Target, a gene transfer agent family protein from Asticcacaulis: MSASDTPLINKARGEVVACIGGKDLRLCVTLKALAELETHFDVTGFEALAAKLATMGAKDVWAVLKALVLDEIELPVLHISLAEAIEAIVAAFRAMNDD

Starting binder, a 123-residue nanobody (VHH): DVQLVESGGGLVQPGGSLRLSCAASGFTISKYTLGWFRQAPGKEREFIGAIIVPRGLIFYAISEKGRFTISRDNSKNTLYLQMNSLRPEDTAVYYCAKEKDPKITSAKIEYYWGQGTLVTVSS

Modelled complex:
Amino acid sequence: MSASDTPLINKARGEVVACIGGKDLRLCVTLKALAELETHFDVTGFEALAAKLATMGAKDVWAVLKALVLDEIELPVLHISLAEAIEAIVAAFRAMNDD
Amino acid sequence: DVQLVESGGGLVQPGGSLRLSCAASGFTISKYTLGWFRQAPGKEREFIGAIIVPRGLIFYAISEKGRFTISRDNSKNTLYLQMNSLRPEDTAVYYCAKEKDPKITSAKIEYYWGQGTLVTVSS
């Protein structure tokens, strides 16, 4: 663990650690996160949500990242790039269970 | 052994289109996260997009939104990148990528890389 700051995560729930803006954050695609994303994109159901994720814009990226972060933190105070955010989002959805 | 062989690169005029192919062997593409990256001369390798298992979600870098499309044909074990409205700044070597270990929960996905295919967009 570089810098010994990696938080404990529940891998069975699909939690991942992302270094974003110099901080190690826990991310997870929870049911609460999915509901928040359905609201943000004004869709119902995972298939419709997936289509929106494939076409999301820059402001959507921040909304998605915020929904996935388990830690209490103000995202605007982090120095984070869109590329970092998208890579973290990809990793969280890659870790999502699963069938 | 894992192999990824990109093809379909070449010289194209601005505004043109190309479809890149990535023939995979040694693994089943539907079981792994796969991505496309590119590297222009003098620049670092840049993420283009990825298709994620098991549900087939697709994510793109924001800069490529709407011009590039990732797809796959599981029966041919092949990943594709359709590139439209090409610009001179799209000139790069394009790489297909396969995640190394789907069990790792790090946000930093490590990849196996293909050898790349050169795309040149010249006015």

The site was a largely helical, hydrophobic surface with an adjoining strand. Binder CDR2 residues I52, R55, L57 and F59 covered a patch including target F46, L53, M56, V90 and F93, while framework residues F47 and I62 lay against target I86. CDR3 surrounded target R94 and reached the strand at V17 and A18.

All structures and binding outcomes described here were computed, not measured. Residues are numbered sequentially along each chain, not by an antibody scheme. Each trial was compared with the best design up to that point, called the parent sequence.

## Trial 1: R55S/L57I

In the binder's CDR2, R55 rested against target F46, and L57 against F46, A50 and F93. For the R55S/L57I variant, predicted binding deteriorated sharply. No reliable pose emerged. Shortening one side chain and rebranching the other may have uncovered the aromatic patch, but their effects could not be separated.

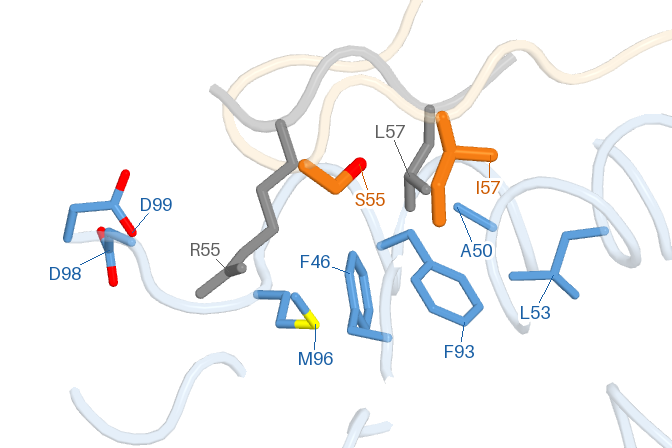
R55S/L57I overlaid on the parent pose, with old side chains in gray, new ones in orange, and target F46, A50, L53, F93, M96, D98 and D99 in blue. Dashes in these pictures mark polar contacts in a single prediction; some don't hold up in repeat predictions, and the text doesn't count them.

## Trial 2: K103R

Binder K103, in CDR3, only grazed target R94. Modelling indicated that K103R would improve binding, and this variant became the parent sequence. Arginine kept the positive charge and touched R94 just as lightly, so the contacts did not explain the gain.

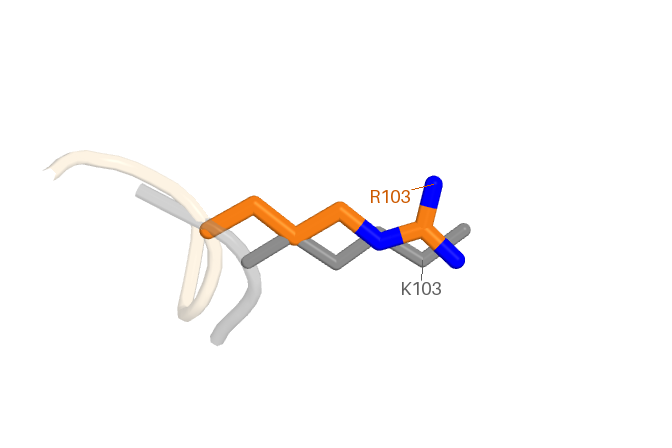
K103R, with no target residue close enough to be drawn.

## Trial 3: F59V

Binder F59, in CDR2, sat among target L53, M56, I89, V90 and F93. The predicted change in binding for F59V was a large decrease. Valine reached only V90. Elsewhere, binder F47 gained target V90, binder L57 exchanged target F46 for L53, and binder P102 lost its backbone hydrogen bond to target R94. Valine was probably too small to fill the hydrophobic pocket that the ring had occupied.

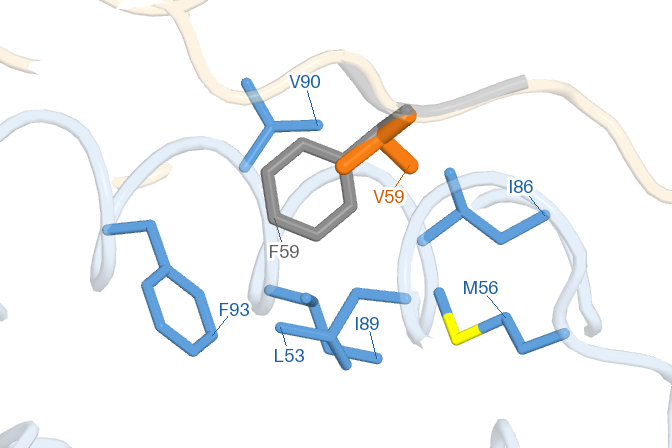
F59V with target L53, M56, I86, I89, V90 and F93.

## Trial 4: I52M/I58T

In CDR2, binder I52 packed against target V90 and R94, while binder I58 brushed target L53 and A54. With I52M/I58T in place, the binder was predicted to fall far short of the parent sequence. It could not be placed with confidence. A flexible methionine or a polar threonine may have unsettled the segment presenting binder L57 and F59.

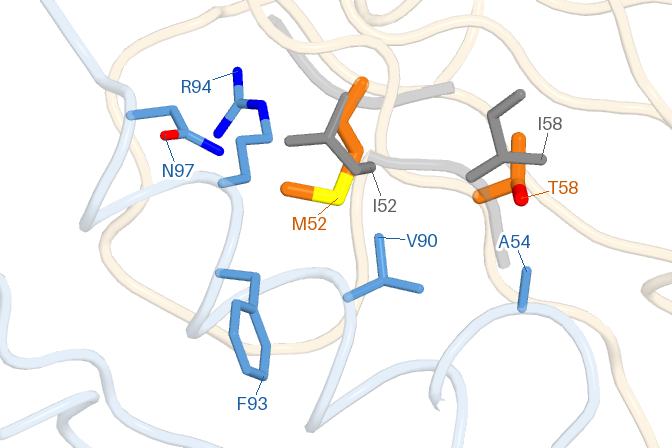
I52M/I58T with target A54, V90, F93, R94 and N97.

## Trial 5: P54R/D101T

Binder P54, in CDR2, had no stable target contact, whereas the backbone of D101, in CDR3, hydrogen-bonded to target R94. The model suggested that P54R/D101T severely hindered recognition of the target. The complex was too uncertain to show new contacts, and the loss could not be assigned to either substitution.

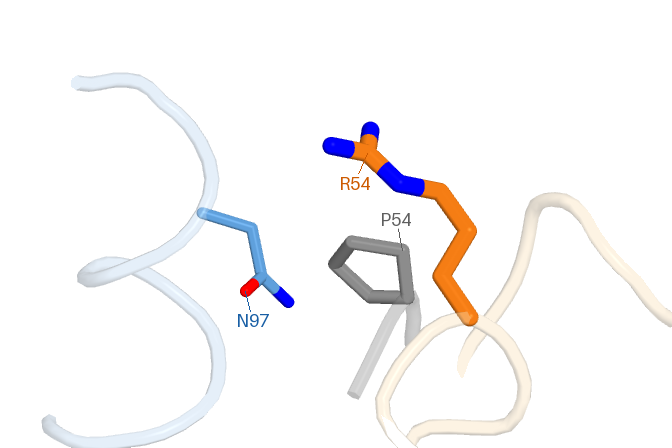
P54R overlaid on the parent pose, with target N97.

## Trial 6: E99D

Binder E99, in CDR3, formed a salt bridge with target R94. When E99D was introduced, predicted affinity fell steeply. No dependable binding mode was found. Aspartate keeps the charge but is one methylene shorter, which suggested that the acid needed glutamate's reach to meet R94.

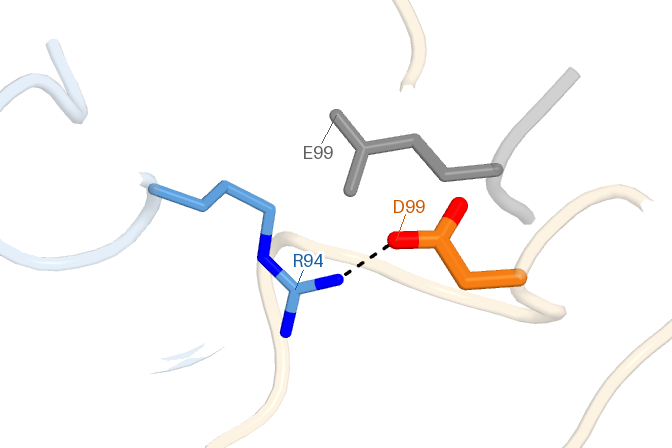
E99D with target R94.

## Trial 7: R55S/D101T

In the parent sequence, binder R55 lay against target F46 and M96, and the backbone of binder D101 bonded to target R94. For the R55S/D101T variant, computed binding deteriorated greatly, and its position on the target was unresolved. Both substitutions had appeared in earlier unfavorable pairs, but neither was tested alone, so either or both could have been responsible.

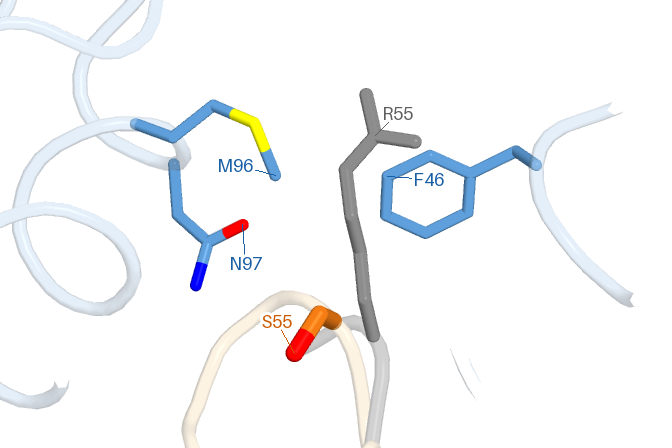
R55S overlaid on the parent pose, with target F46, M96 and N97.

## Trial 8: S106D/A107S

In CDR3, binder S106 lightly touched target V17 and A91. Binder A107 shared a backbone-to-backbone hydrogen bond with target V17 and packed against A18 and A88. The prediction was that S106D/A107S would badly compromise binding. No convincing pose remained. Added charge and polarity plausibly suited this nonpolar surface poorly, although the trial did not distinguish the two substitutions.

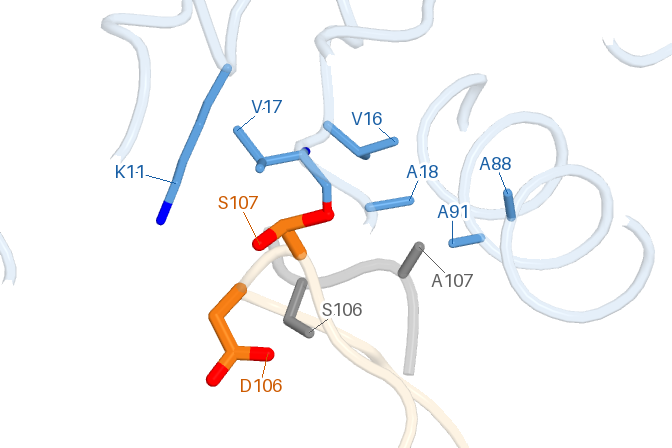
S106D/A107S with target K11, V16, V17, A18, A88 and A91.

## Trial 9: R103D

Binder R103, carried forward from trial 2, made only marginal contact with target R94. The computed effect of R103D was a large decrease in binding, with no well-defined complex. Since lysine and arginine were both accommodated, charge reversal may have disturbed a CDR3 loop that already held the acidic E99 and D101. Direct contacts offered little explanation.

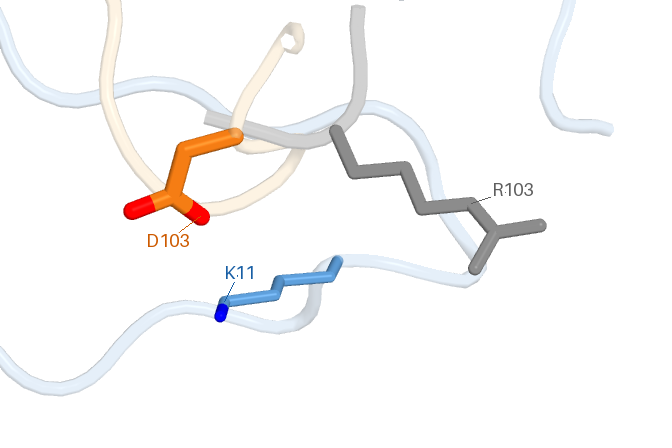
R103D overlaid on the parent pose, with target K11.

## Trial 10: E99G

This substitution removed the side chain of binder E99, the salt-bridge partner of target R94. With E99G in place, the modelled binder greatly underperformed the parent sequence. It found no settled orientation. Glycine may also have loosened CDR3, but the simplest reading of E99D and E99G together was that both charge and length mattered.

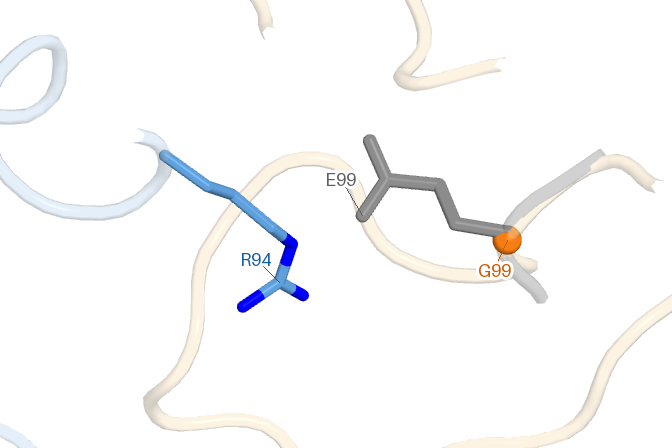
E99G overlaid on the parent pose, with target R94.

## Trial 11: T33S

Binder T33, in CDR1, lay just within reach of target R94. According to the model, T33S strongly hindered recognition. No trustworthy pose was obtained. Serine keeps the hydroxyl but lacks a methyl group, so nonpolar bulk may have mattered here, though so faint a contact hardly accounted for the size of the loss.

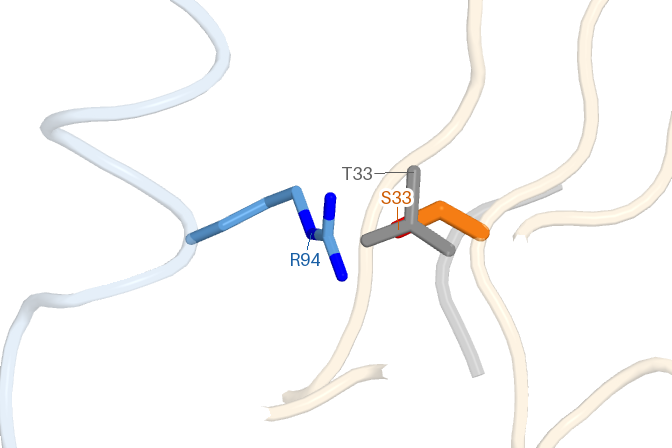
T33S with target R94.

## Trial 12: I109Q

Binder I109, in CDR3, leaned on target A91 and R94. On introduction of I109Q, expected affinity dropped sharply, and the binder's placement became uncertain. A flexible, polar amide was probably a poor replacement for a branched hydrocarbon against this part of the helix.

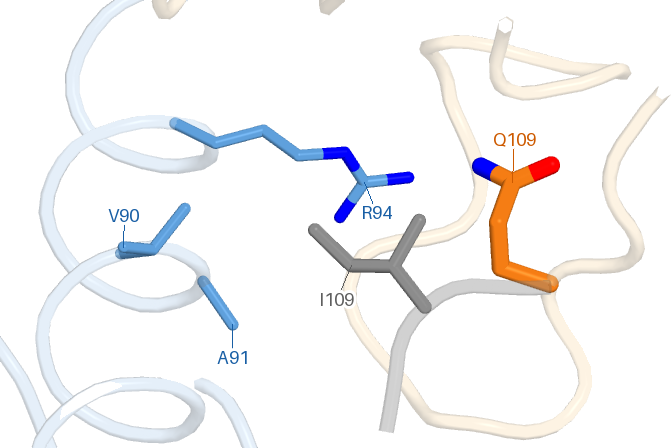
I109Q overlaid on the parent pose, with target V90, A91 and R94.

## Trial 13: V53Y/D101T

Binder V53, in CDR2, skimmed target R94, to which the backbone of binder D101 was hydrogen-bonded. For the V53Y/D101T variant, predicted binding became much worse. The tyrosine only grazed target F93 and R94, the threonine held no stable contact, and binder P102 also lost its backbone bond to R94. CDR3 may have loosened around that arginine with little new packing in return, but neither substitution was isolated.

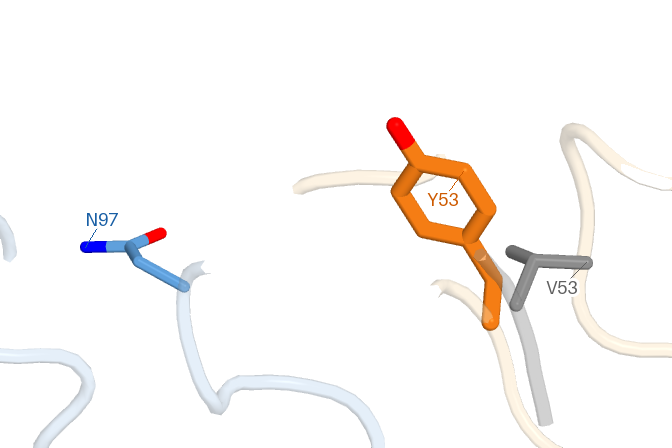
V53Y with target N97.

## Trial 14: F59Y

This substitution added a hydroxyl to binder F59, whose ring contacted target L53, M56, I89, V90 and F93. The calculation indicated that F59Y would severely compromise binding. It yielded no reliable complex. The pocket probably offered the hydroxyl neither room nor a hydrogen-bonding partner, so an aromatic ring alone appeared insufficient.

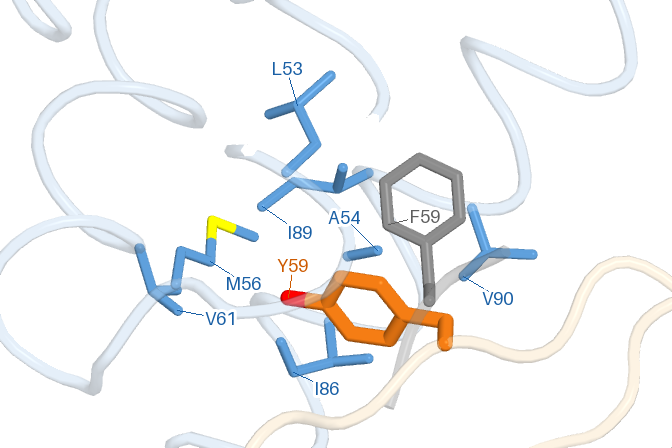
F59Y with target L53, A54, M56, V61, I86, I89 and V90.

## Trial 15: F59R/T105V

Binder F59 occupied the hydrophobic pocket, while T105, in CDR3, packed against target I9 and K11 and paired with the backbone of V17. The modelled result of F59R/T105V was a large decrease in binding. The variant had no clear pose. Burying a charge in the pocket was a plausible cause, consistent with the other substitutions of F59, but a contribution from T105V could not be excluded.

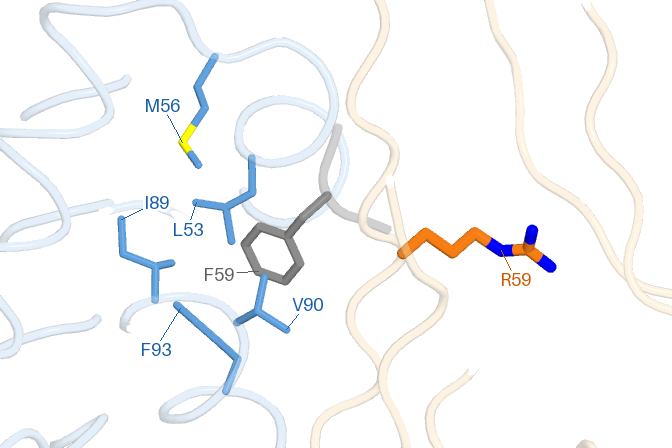
F59R overlaid on the parent pose, with target L53, M56, I89, V90 and F93.

## Trial 16: A107S

Binder A107, which bonded to the target V17 backbone and nestled against A18 and A88, was here changed alone. With A107S, the binder was predicted to perform far below the parent sequence, and no secure placement was found. A hydroxyl probably fitted poorly in this close, nonpolar space. A107S could thus have sufficed for the loss in trial 8, leaving the effect of S106D unknown.

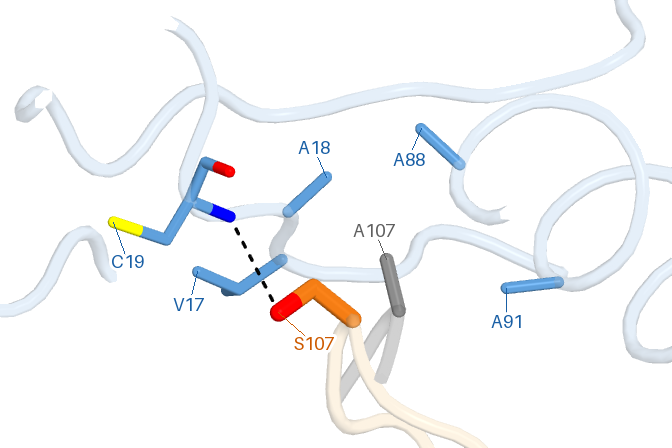
A107S with target V17, A18, C19, A88 and A91.

## Trial 17: T33L/P54R

Binder T33 scarcely touched target R94, and binder P54 had no persistent contact. The model suggested that T33L/P54R greatly enhanced recognition, and both substitutions were kept. Binder L33 packed against target V90 and R94, whereas binder R54 made no stable contact. Binder R55 no longer packed against target F46, and binder D101 lost its backbone bond to target R94, so neither contact appeared essential.

Leucine may have extended the hydrophobic interface, in keeping with the loss when serine reduced bulk there, but it was not tested alone. P54R, also present in trial 5, was at least tolerated in this pairing.

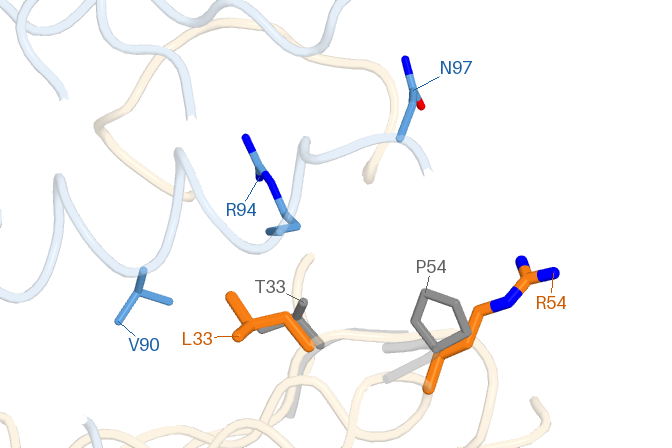
T33L/P54R with target V90, R94 and N97.

## The resulting design and the target's preferences

The best design overall carried T33L/P54R/K103R and was predicted to bind far better than the starting binder, with a confidently modelled interface. In that complex, binder R55 hydrogen-bonded to the backbone of target M96 and formed a salt bridge with target D98. The backbone of binder R103 bonded to target K11.

Final sequence: DVQLVESGGGLVQPGGSLRLSCAASGFTISKYLLGWFRQAPGKEREFIGAIIVRRGLIFYAISEKGRFTISRDNSKNTLYLQMNSLRPEDTAVYYCAKEKDPRITSAKIEYYWGQGTLVTVSS

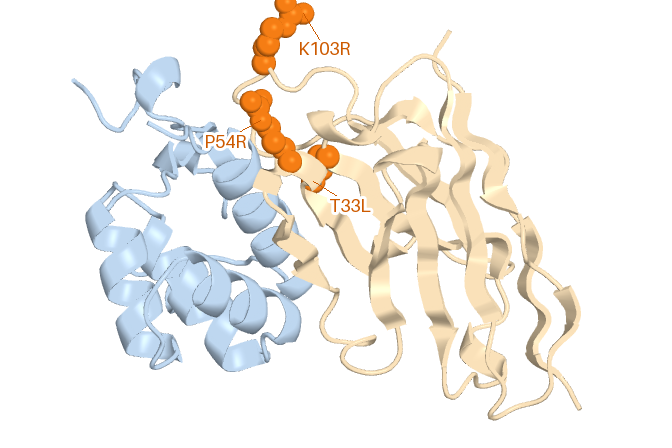
The whole final complex, with the target in pale blue, the binder in pale orange and side chains that differ from the start as orange spheres.

The predictions favored three features. The first was closely fitted hydrophobic cover for the target helices, centered on phenylalanine at binder position 59 and supported by F47, I52, L57 and I62. The second was enclosure of target R94, with glutamate at binder position 99 for the salt bridge, a backbone bond from I104 and, probably, a larger aliphatic residue such as leucine at 33. The third was backbone pairing of binder T105 and A107 with target V17, with a small, nonpolar side chain at 107 and isoleucine nearby at 109. A positive residue, preferably arginine, was also favored at binder position 103.

In the binder, the predictions disfavored a smaller or more polar residue at 59, a shortened or missing acid at 99, an acid at 103, serine at 33, and polar groups at 107 or 109. R55S and D101T recurred in unfavorable pairs and merited caution, although their individual effects remained unresolved.